The starting design was a 76-residue minibinder whose two helices lay against a helical face of its target, the protein 21485_t:CDS:1 from Dentiscutata erythropus.

Target sequence: MSNKIFDNYFKNLDKILSINGEITNLQAKLINEFDKLKDLDSTSPEYEELCLNIETNNIILVNLLEEYTDFININTIEGDKYIEEKFNLTNNITKYLLEIKKR

Starting design: EDAKEYIKELKKLNKLLKKTEEVIDKIRKAGDNPDELKELIEELYEIQKEIEKQIKKIKGAGSKIAREVIKEKRKK

Folding the sequences together gives this model.
């Protein structure tokens, strides 16, 4: 039984988890890049390239974080709708179960 | 120095992301319990507010660190 409110809420949760993974991977990459930077001569081409990679990866991270915030904001609205639907469903299920027990 | 601050802020965000995953997992397991769902969704909202604060800190620190590393090349 498909319900758009339930589907949308969990769909948004899956997207949030996917972005969590991307952010976590990029954070690990950034930490590793800063660690490698310590071993390089600041005048070397490798040092300059790594600095550019760090700057690029930080920009990507900021974009991911902004997308993440957008999905969390959307999920808050869908969460309120989801709670309203669950309250209605739970009340109906409780009434049904009480009627069954009276048999 | 500045890299340590940036990495520190990244690690703080990672903790918030882990909390987010834990709360989402609890939401999936809550089933039809509306009181528990309400509490969990509100908890997720509070974590979101903290994440927005961390985004601002990371954005500023990250830009400064990349520039400071490039500038140190020229100072020597």
């Amino acid at each position: 039984m498909s319900n758009k409110i339930f589907d949308n809420y969990f769909k948004n949760l899956d997207k949030i988890l996917s972005i969590n993974g991307e952010i976590t991977n990029l954070q690990a990459k950034l930490i590793n890049e800063f660690d490698k930077l310590k071993d390089l001569d600041s005048t070397s081409p490798e040092y300059e390239e790594l600095c550019l990679n760090i700057e690029t990866n930080n920009i990507i991270l900021v974009n991911l974080l902004e997308e993440y915030t957008d999905f969390i904001n959307i999920n808050t609205i869908e969460g309120d709708k989801y709670i309203e639907e669950k309250f209605n469903l739970t009340n109906n299920i409780t009434k049904y179960l009480l009627e069954i027990k009276k048999r | 120095e500045d890299a340590k601050e940036y990495i520190k802020e990244l690690k703080k965000l990672n903790k918030l992301l882990k909390k987010t995953e834990e709360v989402i997992d609890k939401i999936r397991k809550a089933g039809d319990n509306p009181d528990e769902l309400k509490e969990l969704i509100e908890e997720l909202y509070e974590i979101q507010k903290e994440i927005e604060k961390q985004i601002k800190k990371i954005k500023g620190a990250g830009s400064k660190i990349a520039r400071e590393v490039i500038k140190e090349k020229r100072k020597k």

From the binder's first helix, Ala3, Tyr6 and Ile7 gathered around target Phe34, Leu17 rested on target Ile23 and Tyr68, and Arg28 formed a salt bridge with target Asp14. From the second, Ile41, Ile51 and Ile55 met target Ile83, Tyr68 and Leu65, respectively. All structures and binding effects described here came from computation, not measurement.

In trial 1, Lys73 to Arg was predicted to be tolerated, leaving the starting design as the baseline. The lysine, near the end of the second helix, had only grazed target Glu48. Arginine leaned against that glutamate and formed a salt bridge, but ion pairs near solvent often barely repay the cost of shedding water, which may explain the lack of gain.

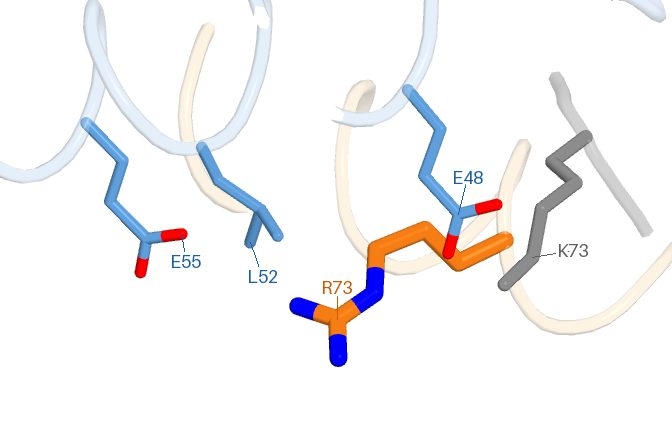
Lys73 to Arg beside target Glu48, Leu52 and Glu55, with the old side chain gray, the new one orange and target residues blue. Each close-up shows one of several predicted models, with close polar atoms joined by dashes; only those that persist from model to model count as bonds in the text.

Trial 2 changed Lys73 to Leu, and the modelled interface improved. Leucine traded the faint contact with target Glu48 for packing against target Leu52, while binder Val69 gained contact with target Glu55. The site seemed to reward a covered hydrophobic surface more than a charge pair. Leu73 joined the baseline.

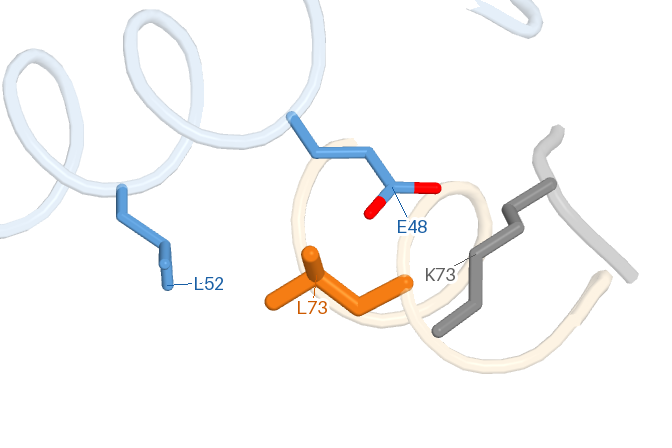
Lys73 to Leu, with target Glu48 and Leu52.

Ile51 to Phe, in trial 3, was predicted to be damaging. Both side chains met target Tyr68 from the second helix, so the ring found no new partner. Other contacts shifted, with binder Ile41 gaining target Gly79 but losing target Tyr82. The added bulk may have disturbed how the helices sat, and Ile51 stayed.

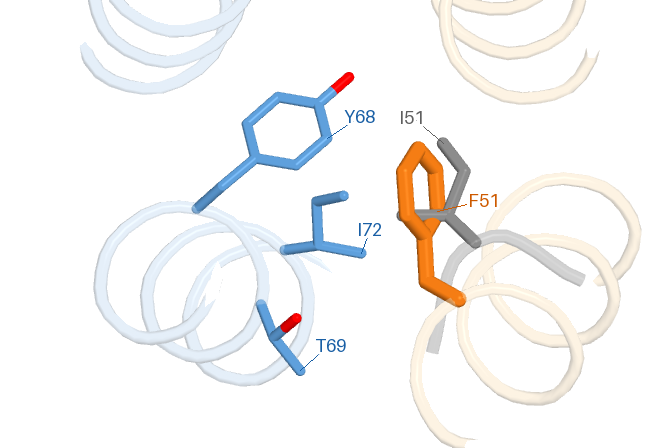
Ile51 to Phe, with target Tyr68, Thr69 and Ile72.

With Tyr6 to His in trial 4, the modelled interface deteriorated sharply. Tyrosine had lain against target Leu30 and Phe34 while hydrogen bonding to target Asn58. The variant could not be placed reliably, so its contacts were unknown, but the smaller, more polar ring probably could not fill both roles. The baseline kept Tyr6.

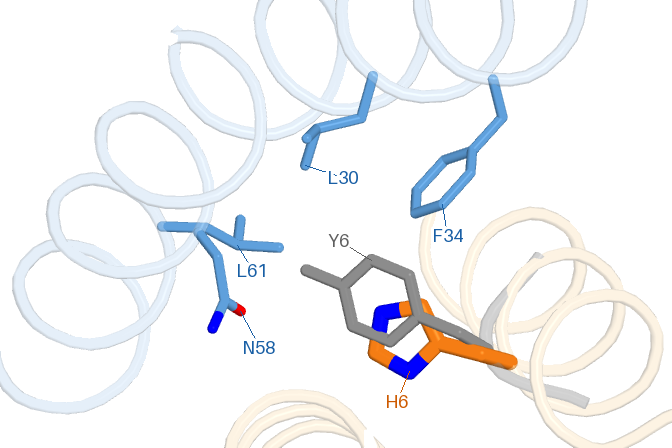
Tyr6 to His laid onto the baseline pose, with target Leu30, Phe34, Asn58 and Leu61.

Trial 5 combined Ala3 to Gly, Tyr6 to Glu and Leu73 to Asp, and was predicted to be severely damaging. No dependable binding pose emerged. The substitutions removed side chains that had covered target Phe34, Leu30 and Leu52, and glycine also tends to loosen helices. Any of them could have contributed, and none was kept.

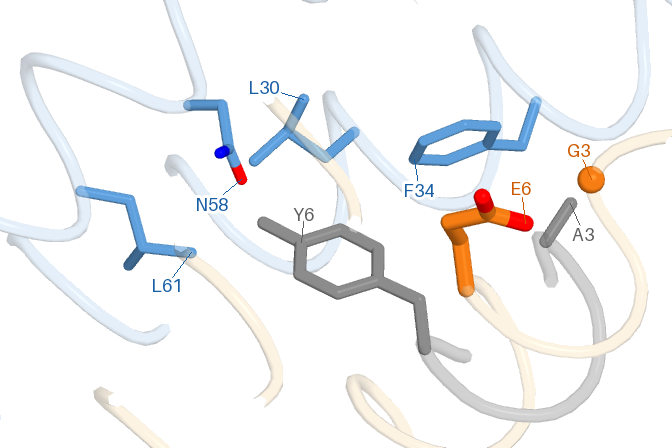
Tyr6 to Glu and Ala3 to Gly, with target Leu30, Phe34, Asn58 and Leu61.

Trial 6 changed Ile27 to Met, and the modelled interface deteriorated greatly. Isoleucine, late in the first helix, had touched target Phe10, whereas the variant's placement was too uncertain to explain the result. One possibility was that this spot needed a compact, branched shape as well as hydrophobicity. Ile27 remained.

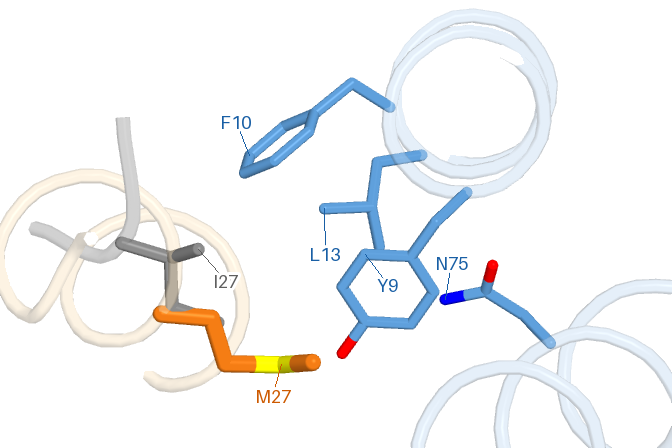
Ile27 to Met, with target Tyr9, Phe10, Leu13 and Asn75.

In trial 7, Tyr6 to Gln was predicted to be highly damaging and was discarded. Again there was no trustworthy pose. Glutamine can form hydrogen bonds but has no ring to lay against target Leu30 and Phe34. Taken with histidine and glutamate, it suggested that polar groups could not replace tyrosine's broad aromatic surface and reach.

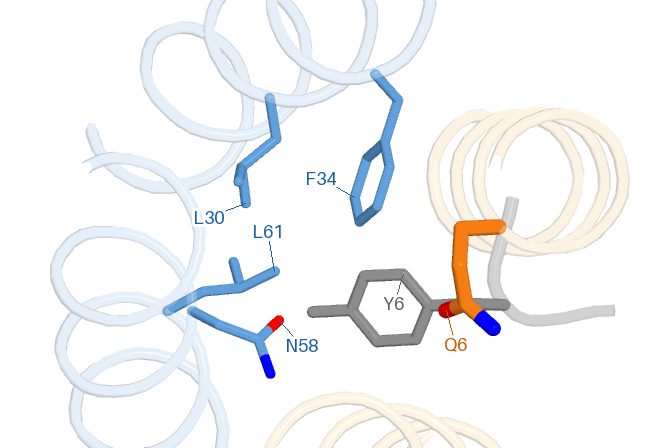
Tyr6 to Gln, with target Leu30, Phe34, Asn58 and Leu61.

Glu52 to Leu, the substitution in trial 8, was predicted to be advantageous. Midway along the second helix, glutamate had contacted target Ile72, and leucine kept that partner while adding target Thr69. A nonpolar side chain plausibly suited the isoleucine and the threonine's methyl group better than a carboxylate did. Leu52 was carried forward.

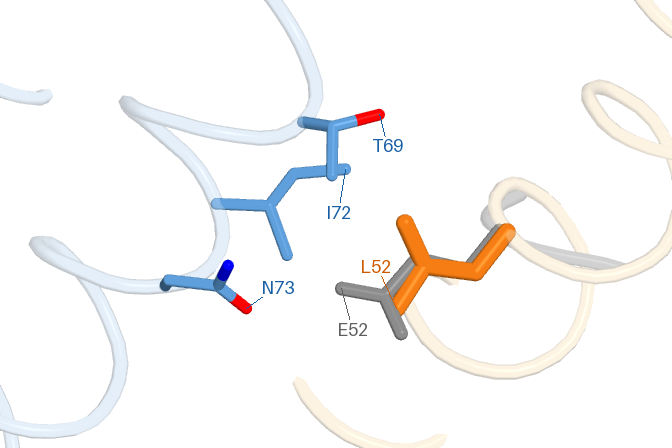
Glu52 to Leu, with target Thr69, Ile72 and Asn73.

When trial 9 changed Thr20 to Ala, the modelled interface deteriorated. This first-helix threonine had only brushed target Ile16, Asn20 and Tyr68, and alanine held no lasting contact. Farther away, binder Tyr6 lost target Leu30, and the backbone of binder Gly62 lost its hydrogen bond to target Asn58. Thr20 may have helped seat the binder despite its light touch, and it stayed.

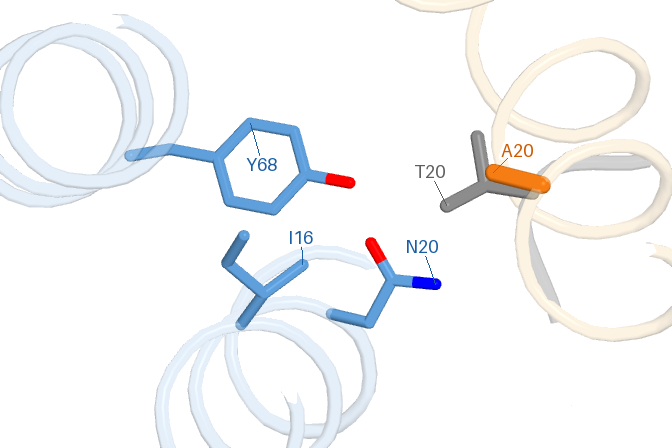
Thr20 to Ala, with target Ile16, Asn20 and Tyr68.

Trial 10, Gln48 to His, left the modelled interface about as good as before. Both second-helix residues lay against target Ile72, but histidine replaced the hydrogen bond to target Asn75 with packing against it. The exchange appeared roughly even, and the baseline retained Gln48.

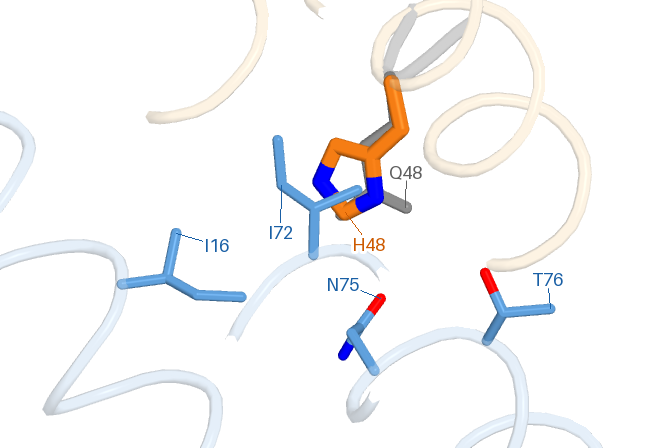
Gln48 to His, with target Ile16, Ile72, Asn75 and Thr76.

Trial 11 paired Leu17 to Tyr with Lys59 to Arg and was predicted to be strongly damaging. Tyrosine kept leucine's contacts with target Asn20, Ile23 and Tyr68, but the backbone hydrogen bond to Asn20 disappeared. Arginine preserved the salt bridge to target Glu66. Crowding by the larger ring was a plausible cause, though neither substitution was tested alone. Both were dropped.

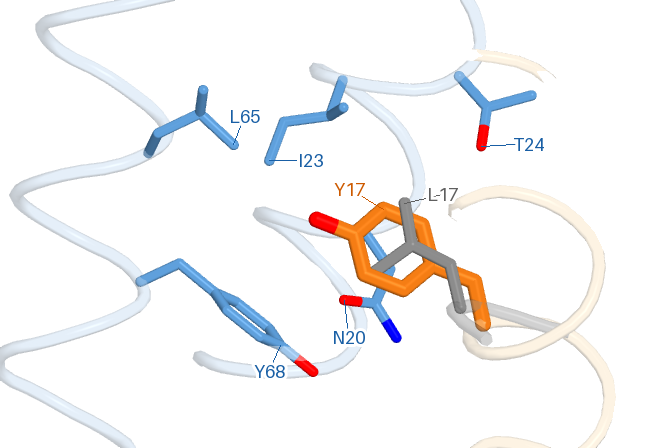
Leu17 to Tyr, with target Asn20, Ile23, Thr24, Leu65 and Tyr68.

In trial 12, Lys38 to Ala came with Val69 to Leu, and the modelled interface improved. Early in the second helix, lysine had skimmed target Ile83, whereas alanine settled against target Phe87. Toward the other end, leucine extended valine's contact with target Cys51 to target Ile54 and Glu55. Closer nonpolar packing at either site could have helped, and both entered the baseline.

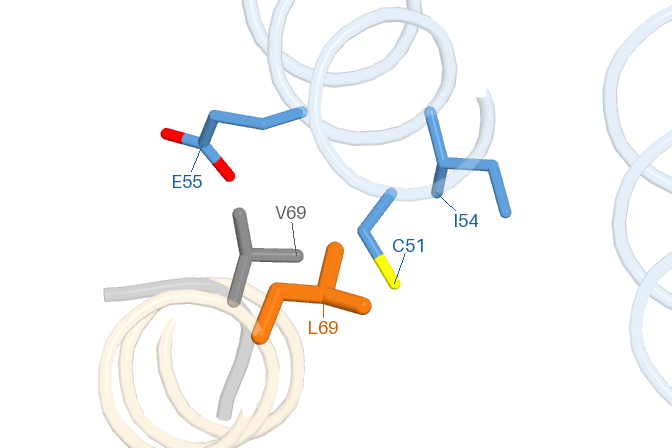
Val69 to Leu, with target Cys51, Ile54 and Glu55.

Leu10 to Met, Leu37 to Ser and Ile70 to Arg, made together in trial 13, were predicted to be advantageous. Methionine preserved the contacts with target Gln27 and Leu30, serine largely withdrew from target Tyr82 and Lys86, and arginine just reached target Glu55 where isoleucine had lacked a partner. Binder Gly31 gained a backbone hydrogen bond to target Lys86 as binder Asp32 lost its salt bridge there. These contacts did not clearly explain the gain, but all three substitutions were kept.

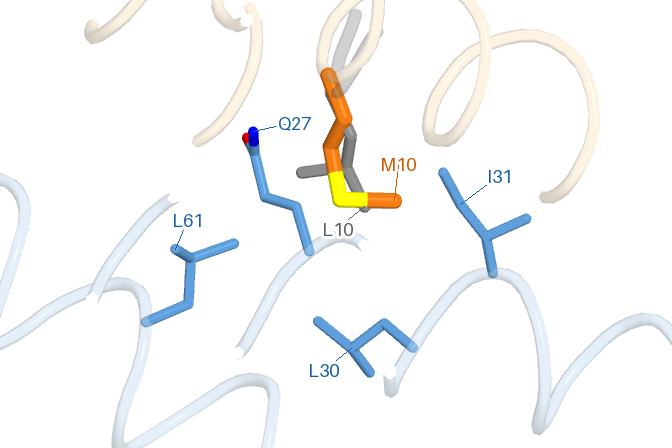
Leu10 to Met, with target Gln27, Leu30, Ile31 and Leu61.

Trial 14 brought Asp35 to Val, Ser37 to Leu and Leu73 to Lys, and the modelled interface deteriorated. Valine lost a faint contact with target Phe87, while Leu37 regained target Tyr82 and Lys86. Lys73 formed a salt bridge with target Glu55 but surrendered packing against target Glu48, Cys51 and Leu52. That loss fitted the preference for leucine seen in trial 2, although the other substitutions may have contributed. The baseline stood.

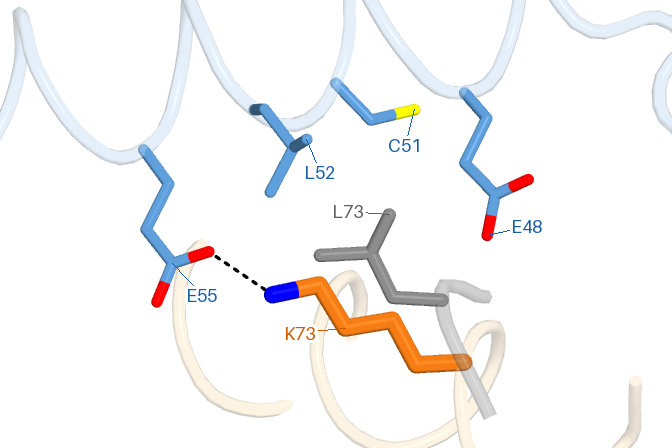
Leu73 to Lys, with target Glu48, Cys51, Leu52 and Glu55.

With Ile65 to Ala, Ala66 to Val and Lys76 to Arg in trial 15, the modelled interface improved. Ala65 drew back from target Phe34, which binder Leu69 now reached, and Val66 turned a glancing contact into packing against target Glu55 and Asn58. At the binder's tip, arginine kept the salt bridge to target Glu48 and added a hydrogen bond to the backbone of target Thr43. Repacking and a better anchored end may both have helped, and the set was carried forward.

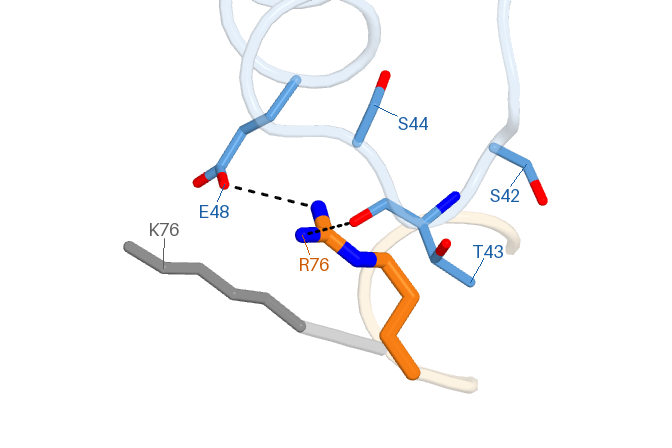
Lys76 to Arg, with target Ser42, Thr43, Ser44 and Glu48.

Trial 16 combined Asn14 to Ser, Ala38 to Ile and Glu42 to Trp, which were predicted to be tolerated. Serine maintained the hydrogen bond to target Gln27, isoleucine touched target Phe87 as well as Ile83, and tryptophan reached target Thr94 and Leu98 from a previously idle position. However, binder Pro34 lost target Lys86 and Thr90, perhaps offsetting the wider coverage. The baseline did not change.

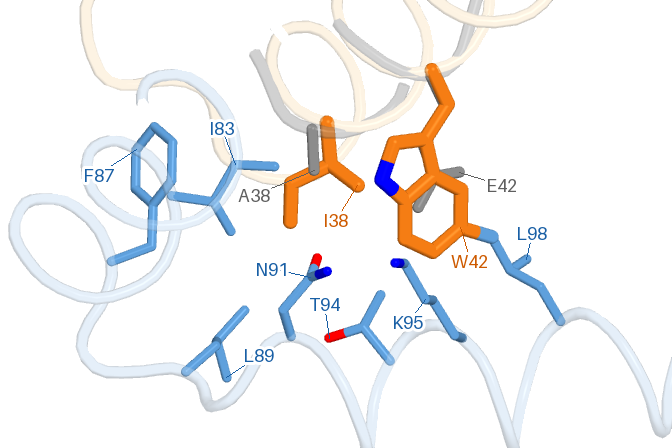
Ala38 to Ile and Glu42 to Trp, with target residues including Ile83, Phe87, Thr94 and Leu98.

In trial 17, Ile41 to Glu, Ile58 to Gln and Lys59 to Ala made little overall difference to the modelled interface. Glutamate still lay against target Tyr9 and Ile83 and added a hydrogen bond to that tyrosine. Glutamine exchanged packing against target Leu65 for a hydrogen bond to target Gln27, while alanine gave up target Val62 and the salt bridge to target Glu66. New polar bonds may have balanced the losses, and the set was not adopted.

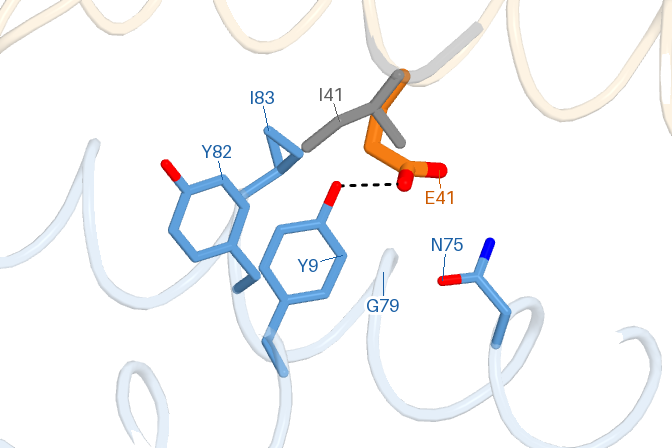
Ile41 to Glu, with target Tyr9, Asn75, Gly79, Tyr82 and Ile83.

The best design was the baseline reached in trial 15, which carried Met10, Ser37, Ala38, Leu52, Ala65, Val66, Leu69, Arg70, Leu73 and Arg76. Its interface was modelled with confidence and was predicted to be far better than the starting one.

Final design: EDAKEYIKEMKKLNKLLKKTEEVIDKIRKAGDNPDESAELIEELYEIQKEILKQIKKIKGAGSKAVRELRKELRKR

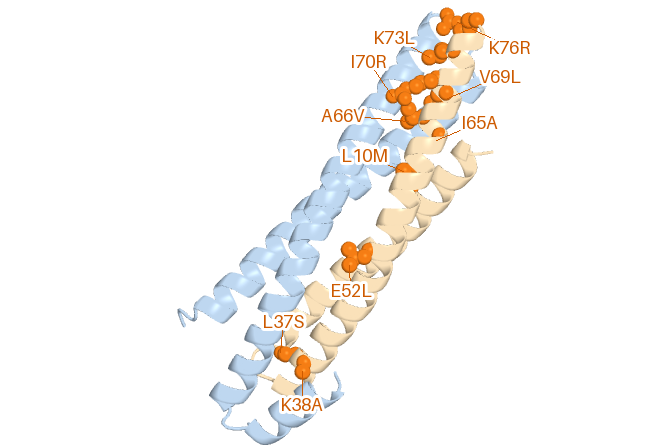
The whole final complex, with the target pale blue, the binder pale orange and side chains that differ from the start as orange spheres.

Against this target, the predictions favored closely fitted nonpolar side chains along both binder helices. On the first, that meant aromatic Tyr6 against target Phe34 with a hydrogen bond to target Asn58, Leu17 against target Ile23 and Tyr68, and the branched Thr20 and Ile27. On the second, it meant aliphatic Ile51 and Leu52 around target Tyr68, Thr69 and Ile72, and Leu73 near target Cys51. Ala38, Val66, Leu69 and the arginines paired with target Glu48 and Glu55 were favored too, but only as parts of combined substitutions.

The predictions argued against smaller polar residues at binder position 6, alanine at 20, methionine at 27, phenylalanine at 51 and possibly tyrosine at 17. They also preferred leucine to the charged residues tried at 52 and 73, even where, at 73, a charge could form a salt bridge.